Mutating a minibinder against a Lamiales fatty acyl-CoA reductase

The target is a fatty acyl-CoA reductase from Lamiales, possibly a single domain of it.

Target sequence: MNATTTNVAELPKTTNDSAGIGILNFFQGKNIFITGATGFLGKALVEKLLRSTAVGKIYVLIKAEDKAAAFDRLKTEIINSELFKCLKEEHGASYEAFVRERLIPVVGNICEPELGMNVDTANTIMNEVDVIIQSAANTTFDDRYDSLLEANVNGPQRLMRFAKRCNNLILIVHISTGMSSKYKYSISE

Starting binder: MEVIVIIIPVDDEDAVDEILEIIEYEVEHPEERNVPYALGEGEYDEEELEKLYEIYKKFLEEF

Computed backbone of the complex, before any changes:
Amino acid sequence: MNATTTNVAELPKTTNDSAGIGILNFFQGKNIFITGATGFLGKALVEKLLRSTAVGKIYVLIKAEDKAAAFDRLKTEIINSELFKCLKEEHGASYEAFVRERLIPVVGNICEPELGMNVDTANTIMNEVDVIIQSAANTTFDDRYDSLLEANVNGPQRLMRFAKRCNNLILIVHISTGMSSKYKYSISE
Amino acid sequence: MEVIVIIIPVDDEDAVDEILEIIEYEVEHPEERNVPYALGEGEYDEEELEKLYEIYKKFLEEF
């Protein structure tokens, strides 16, 4: 016995058989549109999806002036973050190609009509996306909402109007992070 | 075609595995719910959750 691994080969999450439909099988080949991915939890979720599933493309909504700036933010805040260190080490020299194939920066703003996207980009996502993940929370920084009304009412409504137009959509995950567990708000207009 | 909405209130960075487990469960057991949405376990502001719930419920009813 020359096992360099544990005496138990625990690899059930890599199976693609019907007995383990699990998260790996569900996400195989699925295209994802995610908001709030520069936040704590959003980055961690993207890393886990890339490391542990055979996901297709992940379209990442990023507040930026143009595509080049969105790509710079994607690189500095996500791809080269400490959280992605293990993924980077696993892929070695292939890392840049791996992430460039899968992480697609999308210029937009969760606080704007049509999420601030141009029409061609929005149409591409509407025709490709299977899963929408909303990971934005109430905060005054970057790709986040700046009020509880935006986070709890207007933001979700804007996202749902976009989602209604997505032709392949099967799943919406709304992640309510940190700020939502402690705040009260009024919806009086 | 039915869209599943999952609302998950989380407070910490270690919630990723819990999020994925909730998604896996809901994907694998659609027959266990009467509506096309689910609530994850956790602490949440009930008023916020009710607003989100009504927005997503209304969205799903328009499908």

Every structure and binding outcome here is computed; nothing is measured.

The first mutant changes binder Asp45 to Trp and Lys51 to Met. Loop residue Asp45 grazes target Ser180 through Lys182, while Lys51, in the second helix, has no stable partner. The prediction is essentially unchanged, so the starting binder remains the working design. The binder repositions, with the tryptophan against target Gly178 and the methionine skimming target Asn152 and Val153, perhaps too superficially to help.

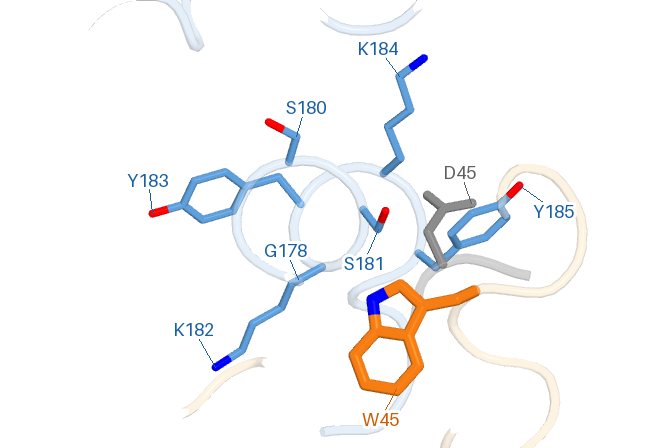
Asp45 to Trp near target Gly178 and Ser180 through Tyr185, with the old side chain gray, the new one orange and target residues blue. These views use one predicted model apiece and draw its polar contacts as dashes; some don't hold up in repeat predictions, and the text doesn't count them.

Next come Ile6 to Met, Asp12 to Arg and Asp17 to Leu. In the first strand, Ile6 pairs its backbone with target Ile172 and His174. Asp12 is a free loop residue, and first-helix Asp17 salt-bridges target Lys48. This mutant is predicted to diminish binding. Methionine preserves the pairing and arginine brushes target Leu41, but leucine cannot form the salt bridge, a plausible cost.

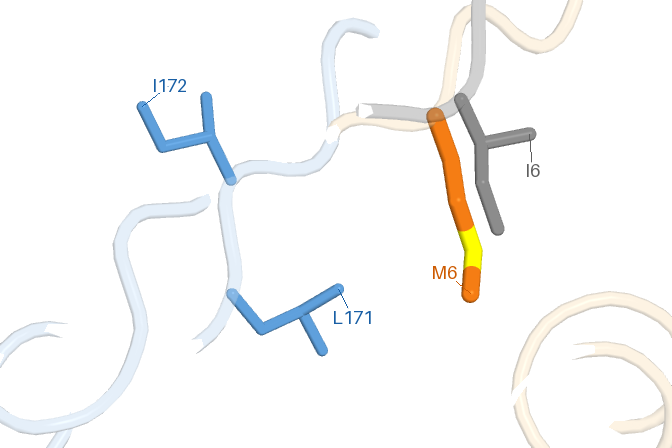
Ile6 to Met beside target Leu171 and Ile172.

Another mutant combines Val3 to Thr, Val16 to Asn and Phe63 to Val. Val3 lies along target Leu169 through Ile172, first-helix Val16 meets target Ala44, Leu45 and Lys48, and terminal Phe63 touches target Lys164. It comes out about level and is dropped. Threonine hydrogen-bonds to the backbone of target Leu169, possibly offsetting reduced hydrophobic contact at the other two positions.

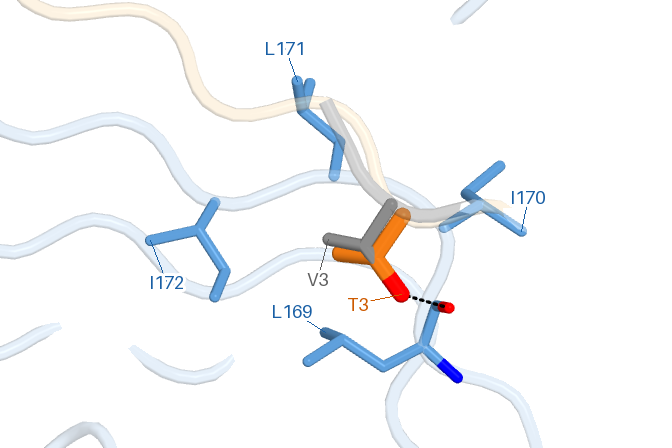
Val3 to Thr beside target Leu169 through Ile172.

Ala15 to Val accompanies Glu28 to Lys. Loop residue Ala15 grazes target Leu41, while first-helix Glu28 touches target Ile21 and hydrogen-bonds to the backbone of target Gly22. The result is a predicted gain, and both mutations enter the working design. Valine still only grazes its neighbor and lysine has no lasting partner, so the contacts leave the gain unexplained.

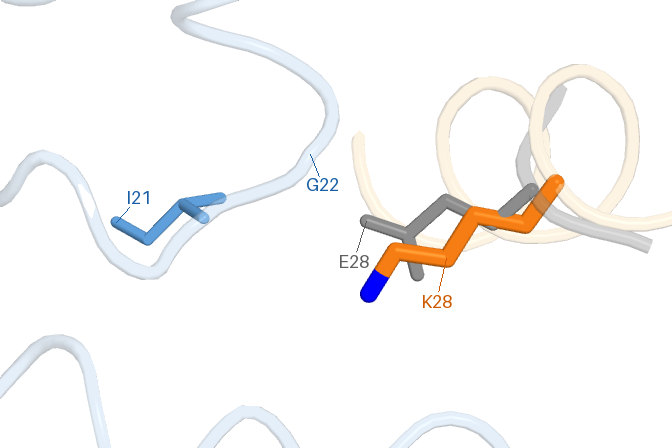
Glu28 to Lys near target Ile21 and Gly22.

Glu24 to Asp is paired with Pro36 to Val. First-helix Glu24 lightly contacts target Ile21 and Ile23, and second-strand Pro36 has no regular partner. This mutant comes out far ahead in the prediction and becomes the working design. Aspartate skims target Gly22 and Ile23, and valine target Thr5. Elsewhere, binder Glu48 gains contact with target Leu148 and a hydrogen bond to target Asn152, and binder Lys51 reaches target Val153. Valine suits strands better than proline and may help seat the binder, but neither mutation is tested alone.

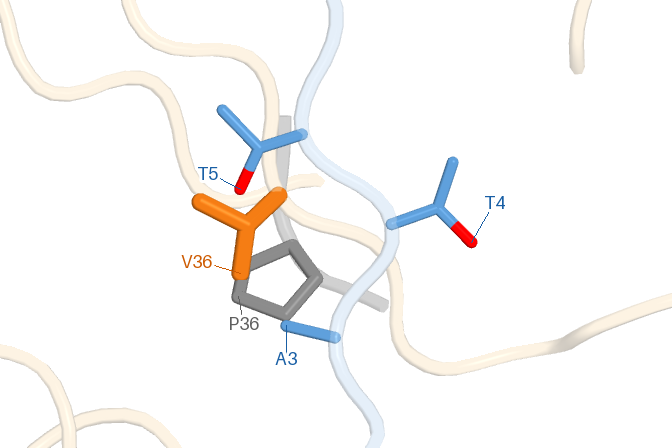
Pro36 to Val near target Ala3 through Thr5, with the old binder overlaid on the new pose.

Ile8 to His comes with Glu43 to Leu. First-strand Ile8 makes backbone hydrogen bonds to target His174 and Ser176, and loop residue Glu43 brushes target Met179 and Ser180. A large predicted loss follows. Histidine pairs with target Ser176 and Gly178 instead, and binder Glu2 replaces Ile4 opposite target Ile170, suggesting that the strand has slipped out of register.

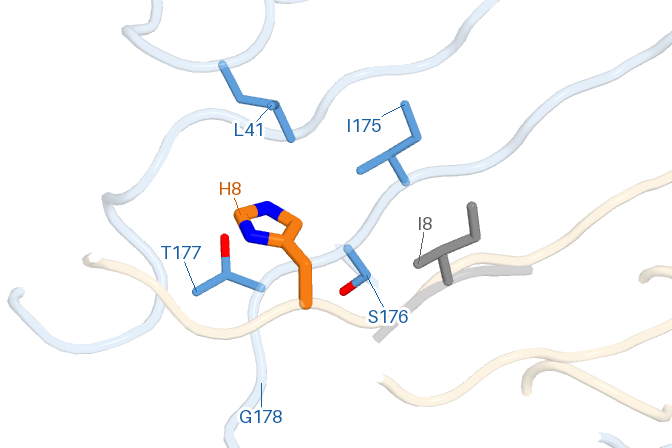
Ile8 to His near target Leu41 and Ile175 through Gly178, with the old binder overlaid on the new pose.

Leu52 to Met and Tyr56 to Arg both alter the second helix. Leu52 rests against target Asn152, Pro156, His174 and Met179, while Tyr56 contacts target Met160 and hydrogen-bonds to target His174. The pair is far inferior by the score. The binder moves, methionine merely grazes target Ser176, and arginine finds no partner. This largely nonpolar patch probably suits a ring better than a flexible, charged chain.

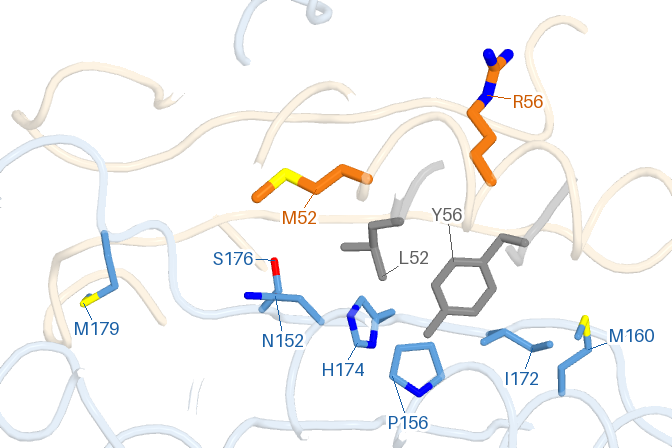
Leu52 to Met and Tyr56 to Arg among target Asn152, Pro156, Met160 and His174.

Val5 to Phe is tried with the reversion Asp24 to Glu. First-strand Val5 contacts target Ile172, and Asp24 skims target Gly22 and Ile23. Together they are predicted to diminish binding sharply. Phenylalanine keeps the same neighbor and glutamate leans on target Ile23, but binder Glu48 loses its hydrogen bond and binder Lys51 its contact. Both arrived alongside Asp24, hinting that aspartate matters, though phenylalanine's bulk could also be responsible.

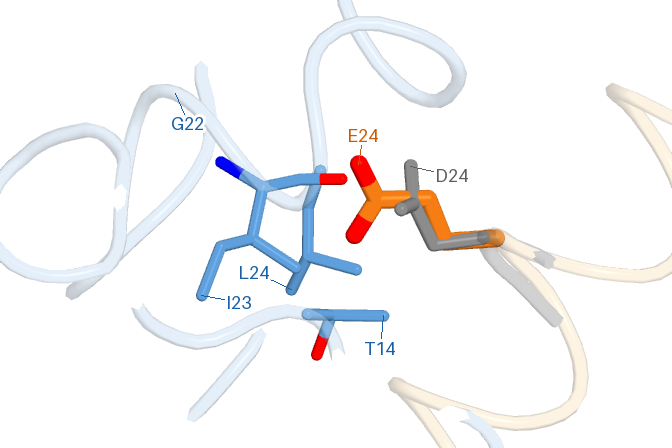
Asp24 to Glu near target Gly22, Ile23 and Leu24.

Ile6 to Met returns in the paired strand, now with Tyr25 to Leu in the first helix, where the tyrosine rests on target Pro12. This mutant comes out far behind in the prediction. Methionine again keeps the backbone bonds, but leucine loses contact and the binder shifts. Losing the ring against proline may hurt, although methionine, present in two losing mutants, remains suspect.

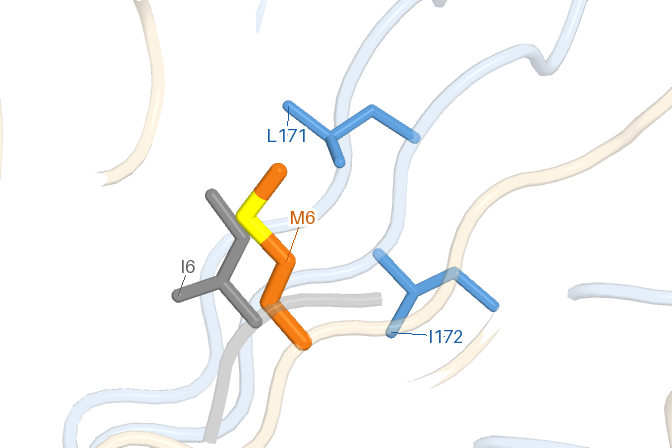
Ile6 to Met alongside target Leu171 and Ile172.

Ile22 to Met is combined with Glu50 to Asp. First-helix Ile22 touches target Leu11, and second-helix Glu50 has no consistent partner. The predicted loss is large. Methionine retains its neighbor and aspartate bonds to the backbone of target Ala3, yet the binder moves, shedding contacts with target Leu11, Leu41 and Leu148. Aspartate's low helix propensity might contribute.

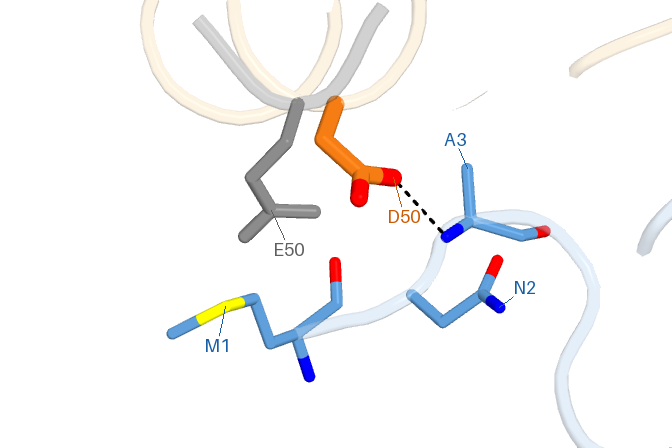
Glu50 to Asp near target Met1 through Ala3.

Then come Glu2 to Tyr and Tyr53 to Phe. Glu2, just before the first strand, brushes target Ile170, while second-helix Tyr53 is unengaged. By the score, this mutant is markedly inferior. Phenylalanine reaches target Thr5, and the new tyrosine pairs with target Ile170 and Ile172 as binder Ile4 moves to target His174. A slipped register again seems the likely cost.

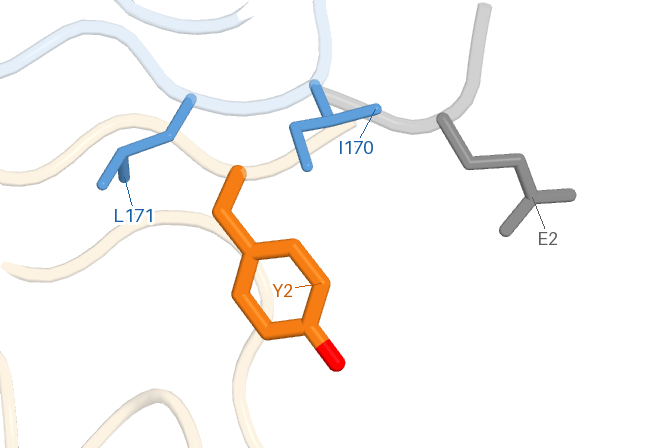
Glu2 to Tyr beside target Ile170 and Leu171, with the old binder overlaid on the new pose.

The next mutant carries Asn34 to Pro, Glu46 to Pro and Phe63 to Arg. Neither loop residue Asn34 nor Glu46, at the start of the second helix, holds the target, while Phe63 touches target Lys164. It is predicted to boost binding, and all three join the working design. Arginine lightly contacts target Ala163, Lys164, Cys166 and Leu169, and the prolines stay unengaged. Contacts explain little, though the prolines may stiffen the binder.

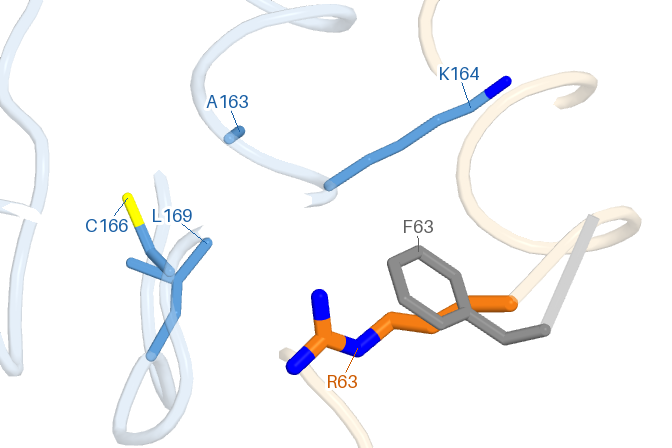
Phe63 to Arg near target Ala163, Lys164, Cys166 and Leu169.

Ile4 to Trp, Val15 to Leu and Asp17 to Thr follow. First-strand Ile4 pairs with target Ile170 and Ile172, Val15 now sits against target Leu41, and Asp17 bridges to target Lys48. The outcome is a steep predicted loss. Tryptophan keeps the pairing, but the other two disengage. The missing salt bridge is again a candidate cause, though never isolated.

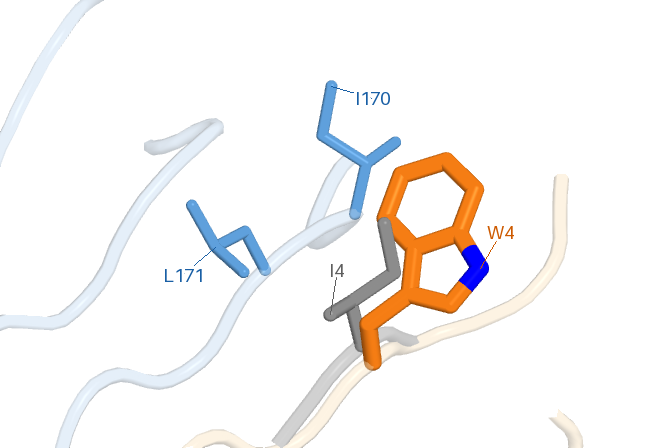
Ile4 to Trp beside target Ile170 and Leu171.

Asp24 to Trp comes with Tyr37 to Leu. Asp24 contacts target Gly22 and Ile23, and second-strand Tyr37 lies along target Ala9 through Pro12. The pair comes out behind in the prediction. Tryptophan keeps the same neighbors, but leucine makes backbone bonds to target Thr4 and Thr6, and binder Val36 loses target Val8 and Ala9. The tyrosine ring may help position the target's N-terminal segment.

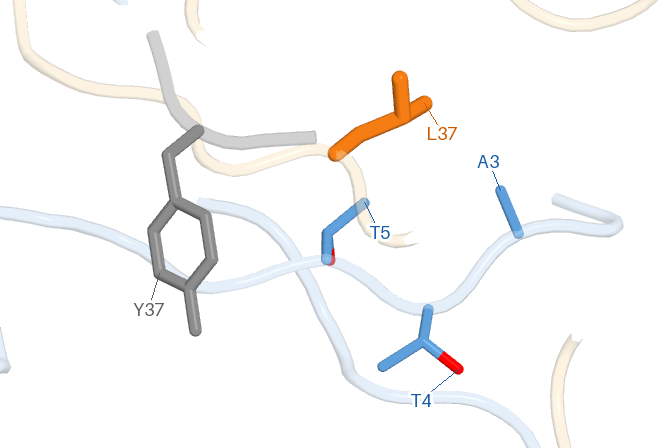
Tyr37 to Leu near target Ala3 through Thr5, with the old binder overlaid on the new pose.

Glu21 to Phe, Tyr37 to Gly and Tyr56 to His are tried together. First-helix Glu21 grazes target Pro12, Tyr37 lines target Ala9 through Pro12, and Tyr56 meets target Met160, Ile172 and His174. This mutant is predicted to diminish binding greatly. Phenylalanine finds target Ala19, glycine only skims target Thr6, and histidine lacks the hydrogen bond to target His174. Losing either tyrosine could account for it.

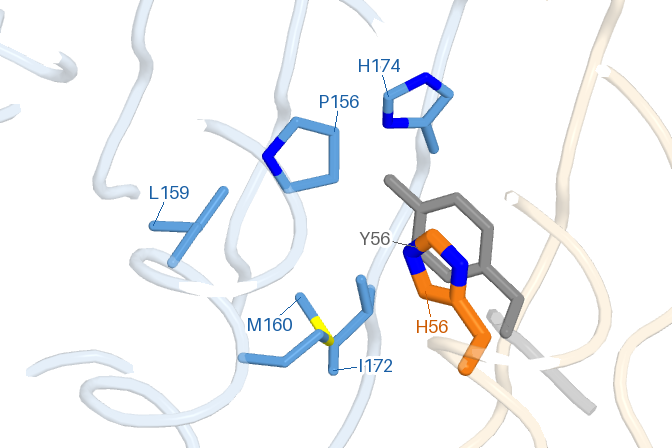
Tyr56 to His among target Pro156, Met160, Ile172 and His174.

Another combination is Ile8 to Tyr, Val27 to Ile and Ile55 to Met. Ile8 pairs with target His174 and Ser176, first-helix Val27 touches target Phe26, and second-helix Ile55 meets target Val153, Pro156 and Gln157. It is inferior by the score. Isoleucine adds target Gly22, methionine trades target Pro156 for Met160, and tyrosine loses the backbone bond to target His174. As with histidine, a ring at binder position 8 may displace the strand.

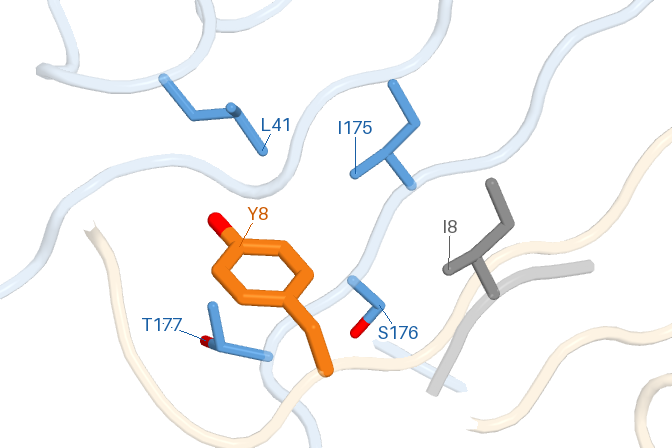
Ile8 to Tyr near target Leu41 and Ile175 through Thr177, with the old binder overlaid on the new pose.

The best design overall carries Ala15 to Val, Glu24 to Asp, Glu28 to Lys, Asn34 to Pro, Pro36 to Val, Glu46 to Pro and Phe63 to Arg. It is far superior to the start by the score, and its interface is confidently predicted.

Final binder: MEVIVIIIPVDDEDVVDEILEIIDYEVKHPEERPVVYALGEGEYDPEELEKLYEIYKKFLEER

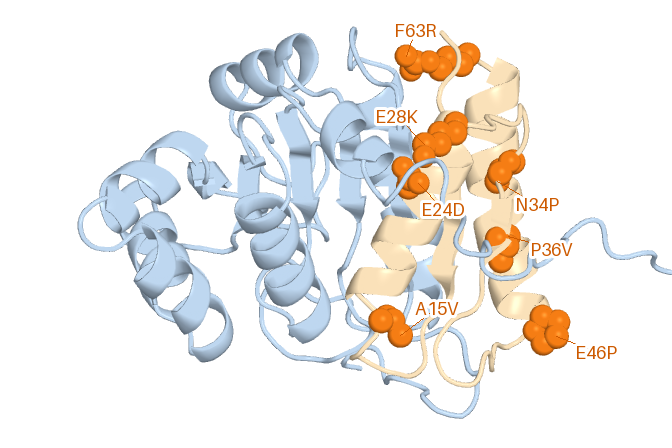
The final complex, with the target pale blue, the binder pale orange and side chains that differ from the start as orange spheres.

Against this target, the predictions favor a strand of beta-branched hydrophobic residues, with binder Ile4, Ile6 and Ile8 pairing along target Ile170 through Ser176. In the first helix, they favor aliphatic side chains at 16, 19, 20 and 23 against the nonpolar surface around target Phe27, Leu41 and Leu45, plus an acid at 17 for target Lys48 and aspartate at 24. In the second helix, hydrophobic Leu52, Ile55, Tyr56 and Phe59 cover the patch around target Pro156 and Met160, with the tyrosine hydrogen-bonding to target His174. Binder Tyr25, Val36 and Tyr37 hold the target's N-terminal segment.

Since every mutation comes with others, individual assignments are tentative. Still, the predictions favor keeping those three tyrosines and the salt bridge, and avoiding bulky substitutions in or just before the first strand.